An isoleucine on one strand of the target lies at the heart of this site, offering a binder both a backbone to pair with and a greasy side chain to cover. The target is a DUF2283 domain-containing protein from Adhaeribacter, possibly just one domain of it, and the binder is a 91-residue miniprotein. Every structure and binding outcome here is a prediction from a modeled interface, not a measurement.

Target sequence: MWVKYNPGWLVALLQEQLPDKVDTIEAAKQCTRGVWEKKNYIYFVSIKNPDLPGSEWQFKENLILEDADRGMVVLDILKDGRIGGIQFVSSEE

Starting binder: MSKKKELPLDEKSGKRLSSKLMAKVIKAIRKALGGKINKAVVVKIRAFGPAYEYDLEEEDDDDFEVEIVEVEEDENGLKIVTVRVYKKKKQ

Predicted starting complex, target first:
């Protein structure tokens, strides 16, 4: 079920830590509707048939950041530059 | 130990990892970078073989090993870490 999401915290984090990643910052601004999977993952791009021809989900790389309030977060960056999803990862010792 | 490192890396085989496995990846990256991740890090994750295709329970992330393959730096000083995630293949 697609729900509204406010990416403001992520846009601010990227602007602070990666001001040169203009395309990633712009992609973050577009993360305004997503689907929660459990409590620790939200995706903004359909995850159907990942990495298959014709799928919207064409994975490129992860971008890992540390947020003061949310801890370690992982962005799933797609080959077209969109942010496919955000994973909220608890720190382990 | 066999010659597991000869398997090719496949950028298309990246996938969403469980929180436990991703935490293991992050721990390995911190160790390789000499401490905490104080700035964003680009991570390229590769899986070898059918490990991500197994119908395993969520607790099976202990069967995976994480290896740092390469640490690079872009023009702006952003670290780019290539990580290999593979299932242990002993006996």
């Amino acid at each position: 079920m697609w729900v509204k999401y406010n990416p403001g915290w992520l846009v601010a984090l990227l602007q602070e830590q990666l001001p040169d990643k203009v395309d990633t910052i712009e992609a973050a601004k577009q993360c305004t509707r997503g689907v929660w999977e459990k409590k620790n993952y939200i995706y903004f791009v359909s995850i159907k048939n990942p990495d298959l021809p014709g799928s919207e989900w064409q994975f490129k790389e992860n971008l890992i950041l540390e947020d003061a309030d949310r801890g370690m977060v992982v962005l799933d960056i797609l080959k077209d530059g969109r942010i496919g999803g955000i994973q909220f990862v608890s720190s382990e010792e | 130990m066999s010659k597991k490192k000869e398997l090719p890396l496949d950028e298309k085989s990246g996938k969403r990892l469980s929180s436990k496995l991703m935490a293991k990846v992050i721990k390995a990256i911190r160790k390789a970078l000499g401490g905490k991740i104080n700035k964003a890090v680009v991570v390229k994750i590769r899986a070898f073989g059918p490990a991500y295709e197994y119908d395993l329970e969520e607790e099976d992330d202990d069967d995976f090993e994480v290896e740092i393959v390469e640490v690079e730096e872009d023009e702006n000083g952003l670290k780019i870490v290539t990580v290999r995630v593979y299932k242990k293949k002993k006996q």

The binder's first strand pairs with the target's Asn62 and Ile64, while its first helix lies across the target's Ile64, Met72, Val74 and Val89. Each design is compared with the parent sequence, the best so far. Mutated residues belong to the binder, and the partners they touch belong to the target.

Would skipping Ile26 to Glu with Ile45 to Ala mean missing a better binder? Helical Ile26 rests on Ile64, Met72 and Val89, and Ile45, on the first strand, grazes Asn62. No, predicted binding declines. Glu26 keeps only Met72, and Ala45 has no lasting partner. A charge probably suits this hydrophobic patch poorly, despite a new salt bridge from the binder's Arg30 to Glu66, though either mutation could be responsible.

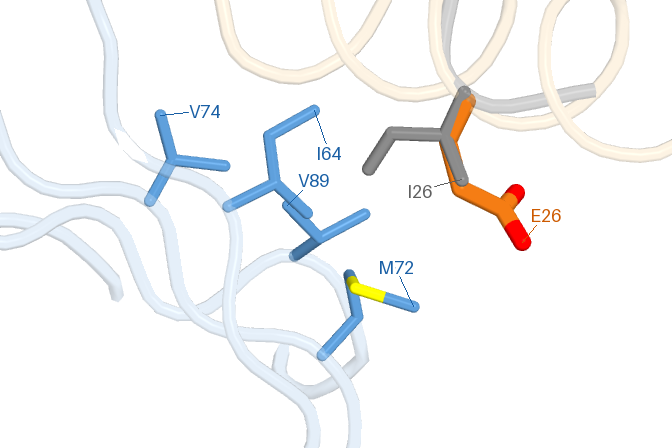
Ile26 to Glu near Ile64, Met72 and Val89, with the old side chain gray, the new one orange and target residues blue. The close-ups each come from a single predicted structure, whose polar contacts are dashed; the text follows the consensus of the predictions, so the two can differ.

Does Ala40 to Pro improve binding? Ala40, in the loop before the first strand, touches Leu18 and Leu65. Yes, the model favors it, and this design becomes the parent sequence. Pro40 keeps both partners and adds Gln17. Its ring likely supplies more nonpolar surface and may stiffen the approach to the strand.

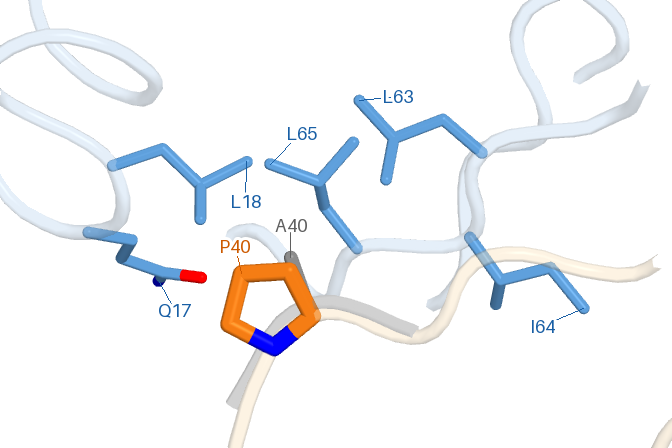
Ala40 to Pro near Gln17, Leu18 and Leu65.

Can you tell whether Asn38 to Lys damages the interface? This loop residue has no regular partner. Binding likely holds, and the parent sequence stays. Lys38 finds no partner either, which probably explains the indifference.

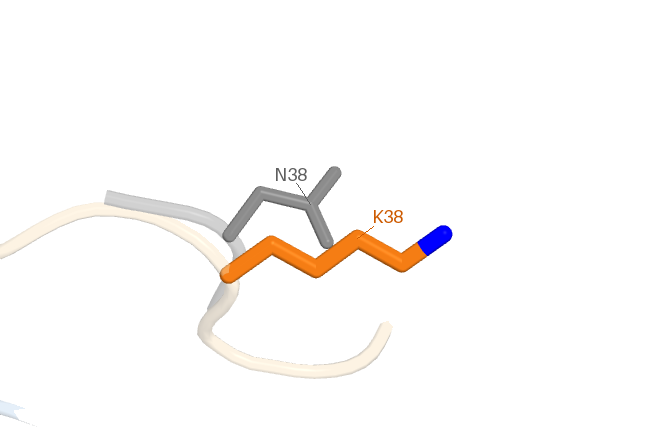
Asn38 to Lys, with no target residue close enough to draw.

Is binding gained or reduced with Asn76 to Lys plus Leu78 to Tyr? Loop residue Asn76 hydrogen-bonds to Asp20, and Leu78, on the third strand, brushes Leu18 and Lys21. Reduced, the model predicts. Lys76 trades the hydrogen bond for a salt bridge to Asp20, and Tyr78 presses against Leu18 and Lys21. These apparently favorable contacts do not explain the decline.

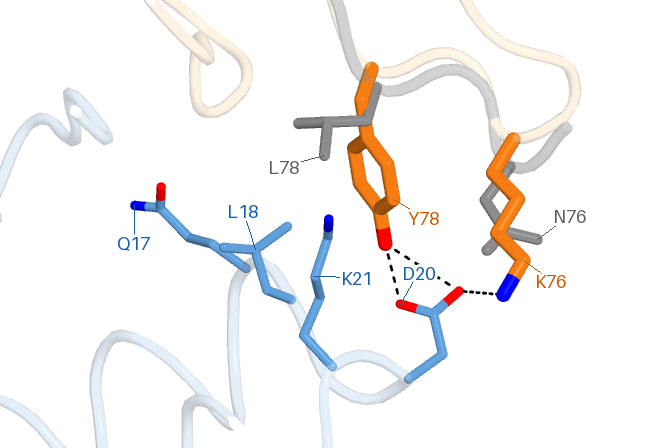
Leu78 to Tyr and Asn76 to Lys near Leu18, Asp20 and Lys21.

Lys44 to Glu: keep or toss? Lys44, on the first strand, now only lightly touches Glu61. Toss, since predicted binding worsens. Glu44 puts a negative charge beside Glu61, so repulsion is the likely cause.

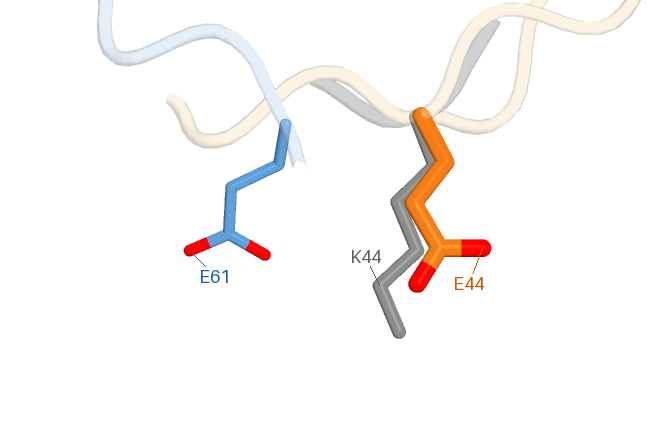
Lys44 to Glu beside Glu61.

Does Lys12 to Ala with Leu78 to Glu disrupt association? Loop residue Lys12 has no consistent partner, and Leu78 skims Leu18 and Lys21. Yes, modeled association suffers badly. Ala12 just reaches Asp51, while Glu78 forms a salt bridge with Lys21 and leaves Leu18. Losing nonpolar cover and making the binder more negative near an acidic site may both hurt, but their shares are unknown.

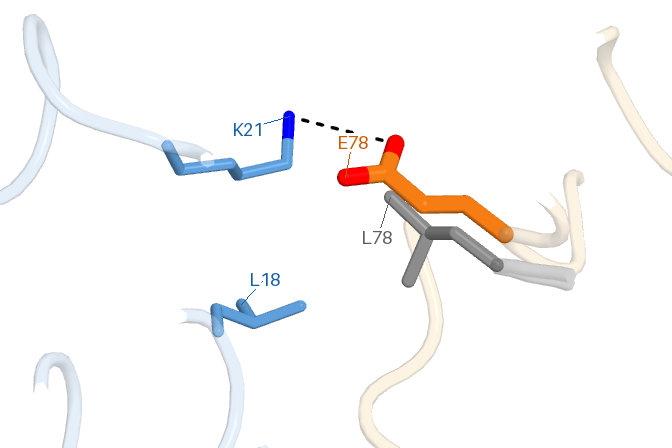
Leu78 to Glu near Leu18 and Lys21.

Would leaving out Lys20 to Glu with Ile29 to Tyr cost us a better binder? Both sit in the first helix, with Lys20 grazing Glu93 and Ile29 grazing Ile64. No, predicted binding falls sharply. Neither replacement holds a target contact, although the binder's Arg16 picks up Asp76. Losing such light contacts hardly explains the drop. Charge repulsion or a bulky ring unsettling the helix might contribute.

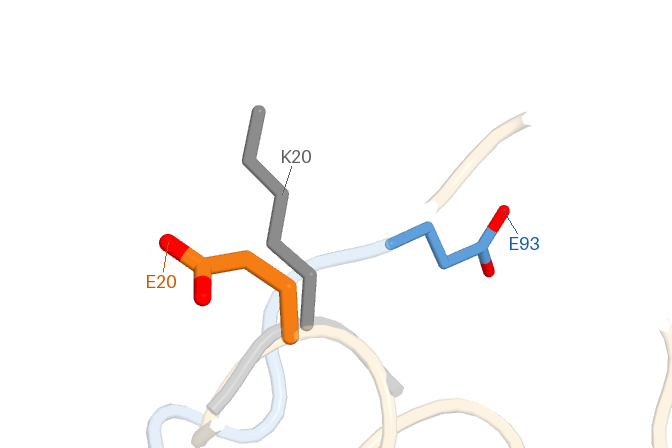
Lys20 to Glu near Glu93.

Does Val43 to Leu improve binding? Val43 pairs its backbone with Asn62 and leans on Ile64. No, it is predicted to be roughly neutral and is not carried forward. Leu43 keeps both interactions and also nestles against Asn62. Either aliphatic side chain seems adequate where the backbone supplies the pairing.

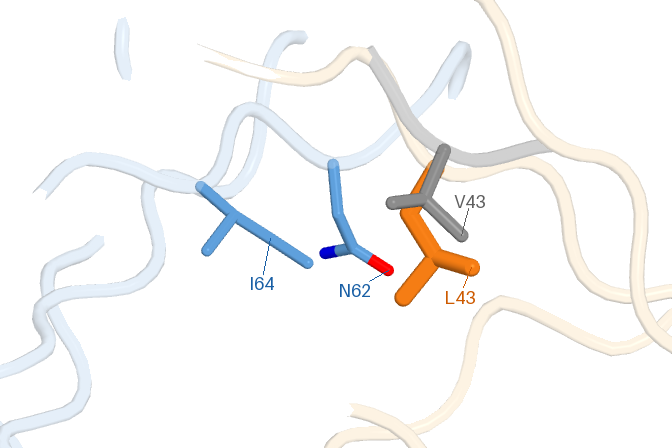
Val43 to Leu beside Asn62 and Ile64.

Might Lys20 to His with Val42 to Ile damage the interface? Lys20 brushes Glu93, and strand residue Val42 lies against Glu61. No, binding likely holds, leaving the parent sequence in place. His20 has no stable partner, and Ile42 preserves the Glu61 contact with a similar branched shape. The touch on Glu93 appears dispensable.

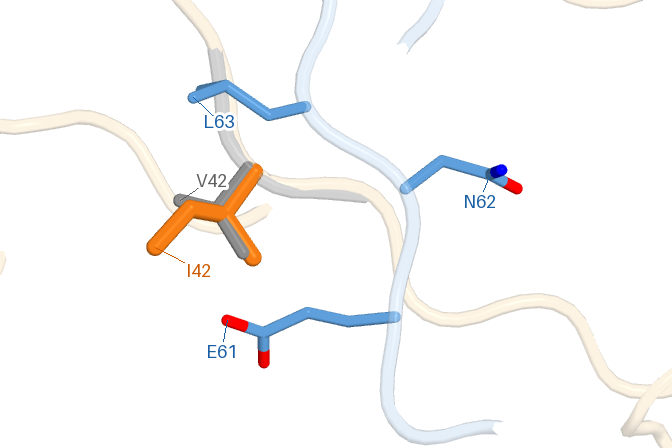
Val42 to Ile near Glu61, Asn62 and Leu63.

Is binding gained or reduced with Ile37 to Ser plus Val41 to His? Loop residue Ile37 covers Met72, and Val41 pairs its backbone with Ile64. The prediction is reduced binding. Ser37 lets go of Met72, while His41 keeps the pairing and sets its ring against Ile64. Both put more polar groups by a greasy surface, and either could be costly.

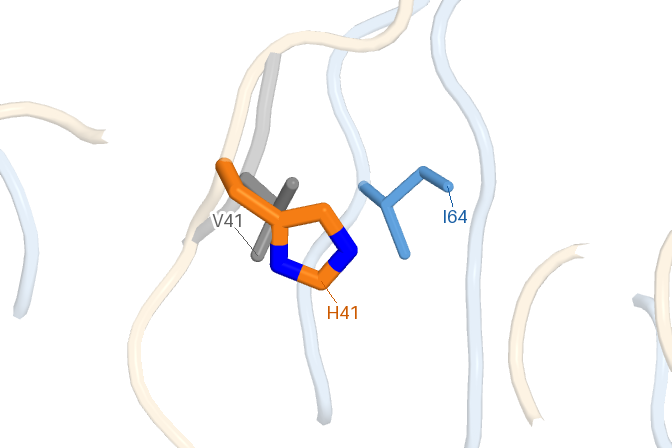
Val41 to His beside Ile64.

Tyr52 to Glu: keep or toss? Tyr52 sits in a loop without a dependable target contact. Either would do, as predicted binding is about the same, and the parent sequence stands. Glu52 also lacks a partner, so its charge probably matters little.

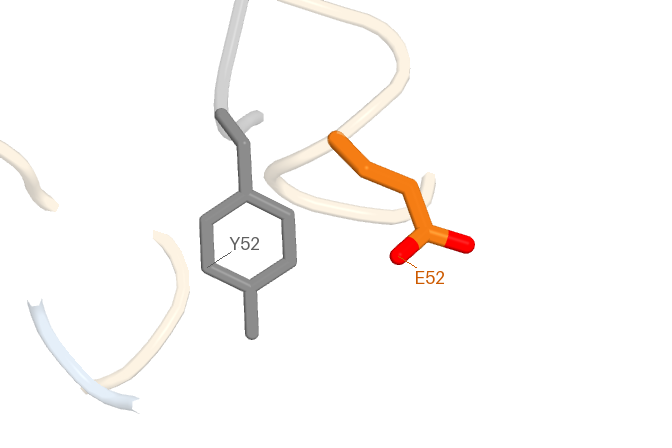
Tyr52 to Glu, with the old binder laid onto the new pose and no target residue close enough to draw.

Does Met22 to Tyr with Lys44 to Glu disrupt association? Helical Met22 lies on Val74 and Gln87, and Lys44 skims Glu61. Yes, severely, according to the model. Tyr22 keeps both partners and hydrogen-bonds to Asn62, while Glu44 again faces Glu61. Glu44 alone costs less, which suggests that the tyrosine adds harm, perhaps because its rigid ring fits poorly.

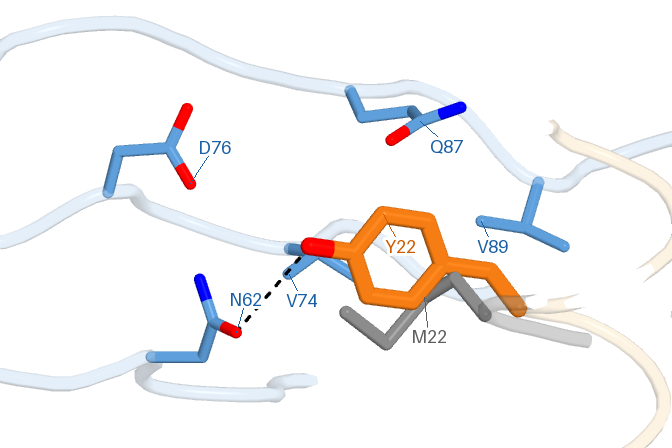
Met22 to Tyr among Asn62, Val74 and Gln87.

Would dropping Ile45 to Leu with Asn76 to Asp mean overlooking a better binder? Ile45 grazes Asn62, and Asn76 hydrogen-bonds to Asp20. No, binding is expected to decline. Leu45 still grazes Asn62, while the binder's Asp76 exchanges Asp20 for a salt bridge to Lys21. Both designs that give up this hydrogen bond fare worse, hinting that it matters, although each carries another mutation.

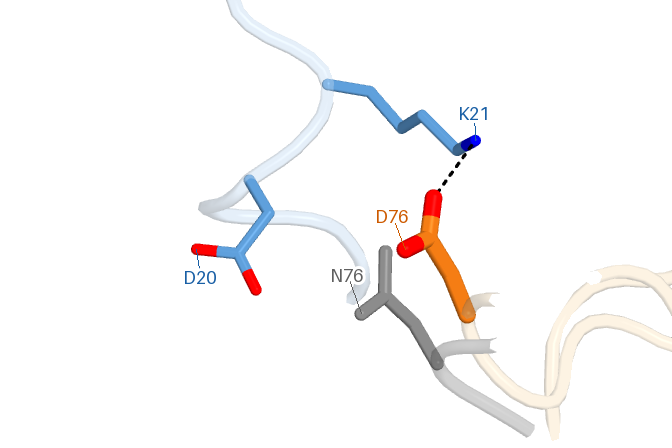
Asn76 to Asp near Asp20 and Lys21.

Does Leu17 to Val improve binding? This loop residue hydrogen-bonds to Gln87 through its backbone. No, the modeled effect is about neutral, so leucine stays. Val17 makes the same bond, which presumably depends little on the side chain.

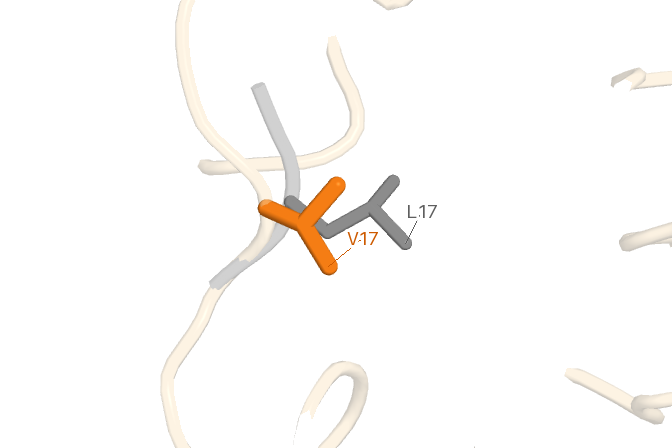
Leu17 to Val, with no target residue close enough to draw.

Can you tell whether Met22 to Leu damages the interface? Met22 rests on Val74 and Gln87. Binding likely holds, and the parent sequence is retained. Leu22 touches the same pair, suggesting that a nonpolar side chain of similar size is enough.

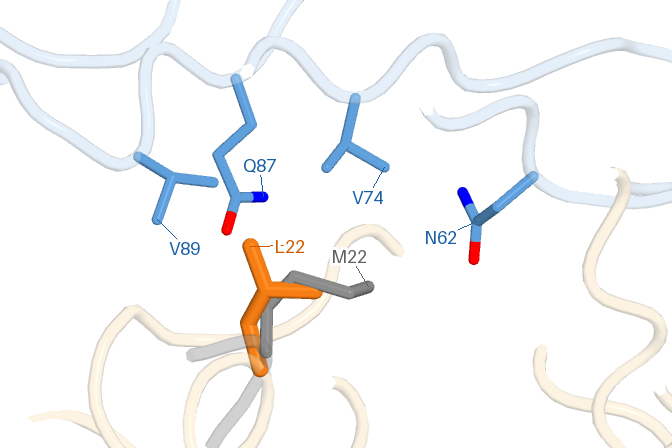
Met22 to Leu near Val74 and Gln87.

Is binding gained or reduced with Glu57 to Tyr? The binder's loop residue Glu57 lies near the like-charged Glu37. Neither, by prediction, so the mutation is set aside. Tyr57 removes the charge pairing but gains no partner. Any repulsion here was probably weak.

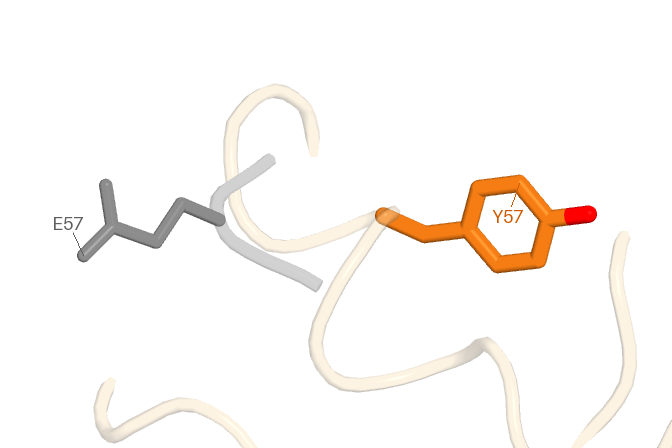
Glu57 to Tyr, with the old binder laid onto the new pose and no target residue close enough to draw.

Ala23 to Leu with Ile45 to Pro: keep or toss? Helical Ala23 just reaches Val89, and Ile45 brushes Asn62. Keep both, because predicted binding improves. The binder shifts, with Leu23 settling against Glu92 and Pro45 against Phe59. Among its other residues, Arg16 loses its salt bridge to Glu37, Ile26 leaves Ile64 and Pro40 leaves Gln17. The new packing probably outweighs those losses, but neither mutation can claim the credit alone.

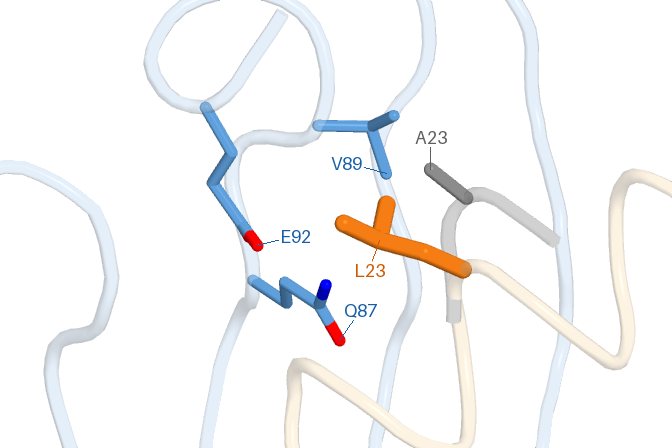
Ala23 to Leu near Gln87, Val89 and Glu92.

This design is the best overall. It carries Leu23, Pro40 and Pro45, has a confidently modeled interface and is predicted to bind far better than the start.

Final binder: MSKKKELPLDEKSGKRLSSKLMLKVIKAIRKALGGKINKPVVVKPRAFGPAYEYDLEEEDDDDFEVEIVEVEEDENGLKIVTVRVYKKKKQ

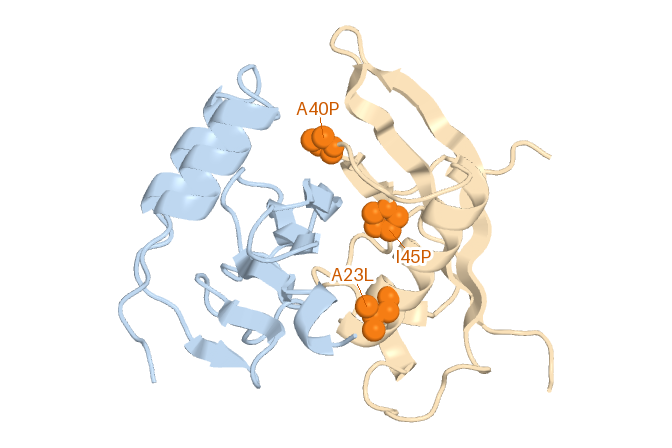
The final complex, with the target pale blue, the binder pale orange and the side chains that differ from the start as orange spheres.

The predictions favor a binder whose positions 41 and 43 pair backbones with the target's Ile64 and Asn62, with aliphatic side chains along 41 to 43. They favor proline at 40 against the target's Leu18 and Leu65 and, as a pair, Leu23 and Pro45. The target's Met72, Val74 and Val89 appear to want nonpolar cover, supplied by methionine or leucine at 22 and isoleucine at 26 and 37.

Around that core, the favored binder keeps Asn76 bonded to the target's Asp20, and Leu78 on its Leu18. In the final model, the binder's Ser13 to Arg16 loop also engages the target's Tyr41, Pro50, Asp51, Trp57, Phe59 and Asp76. The predictions argue against glutamate at 44 and, less certainly, against tyrosine at 22 or polar replacements over the hydrophobic patch. A new salt bridge or hydrogen bond is not enough on its own to expect tighter binding.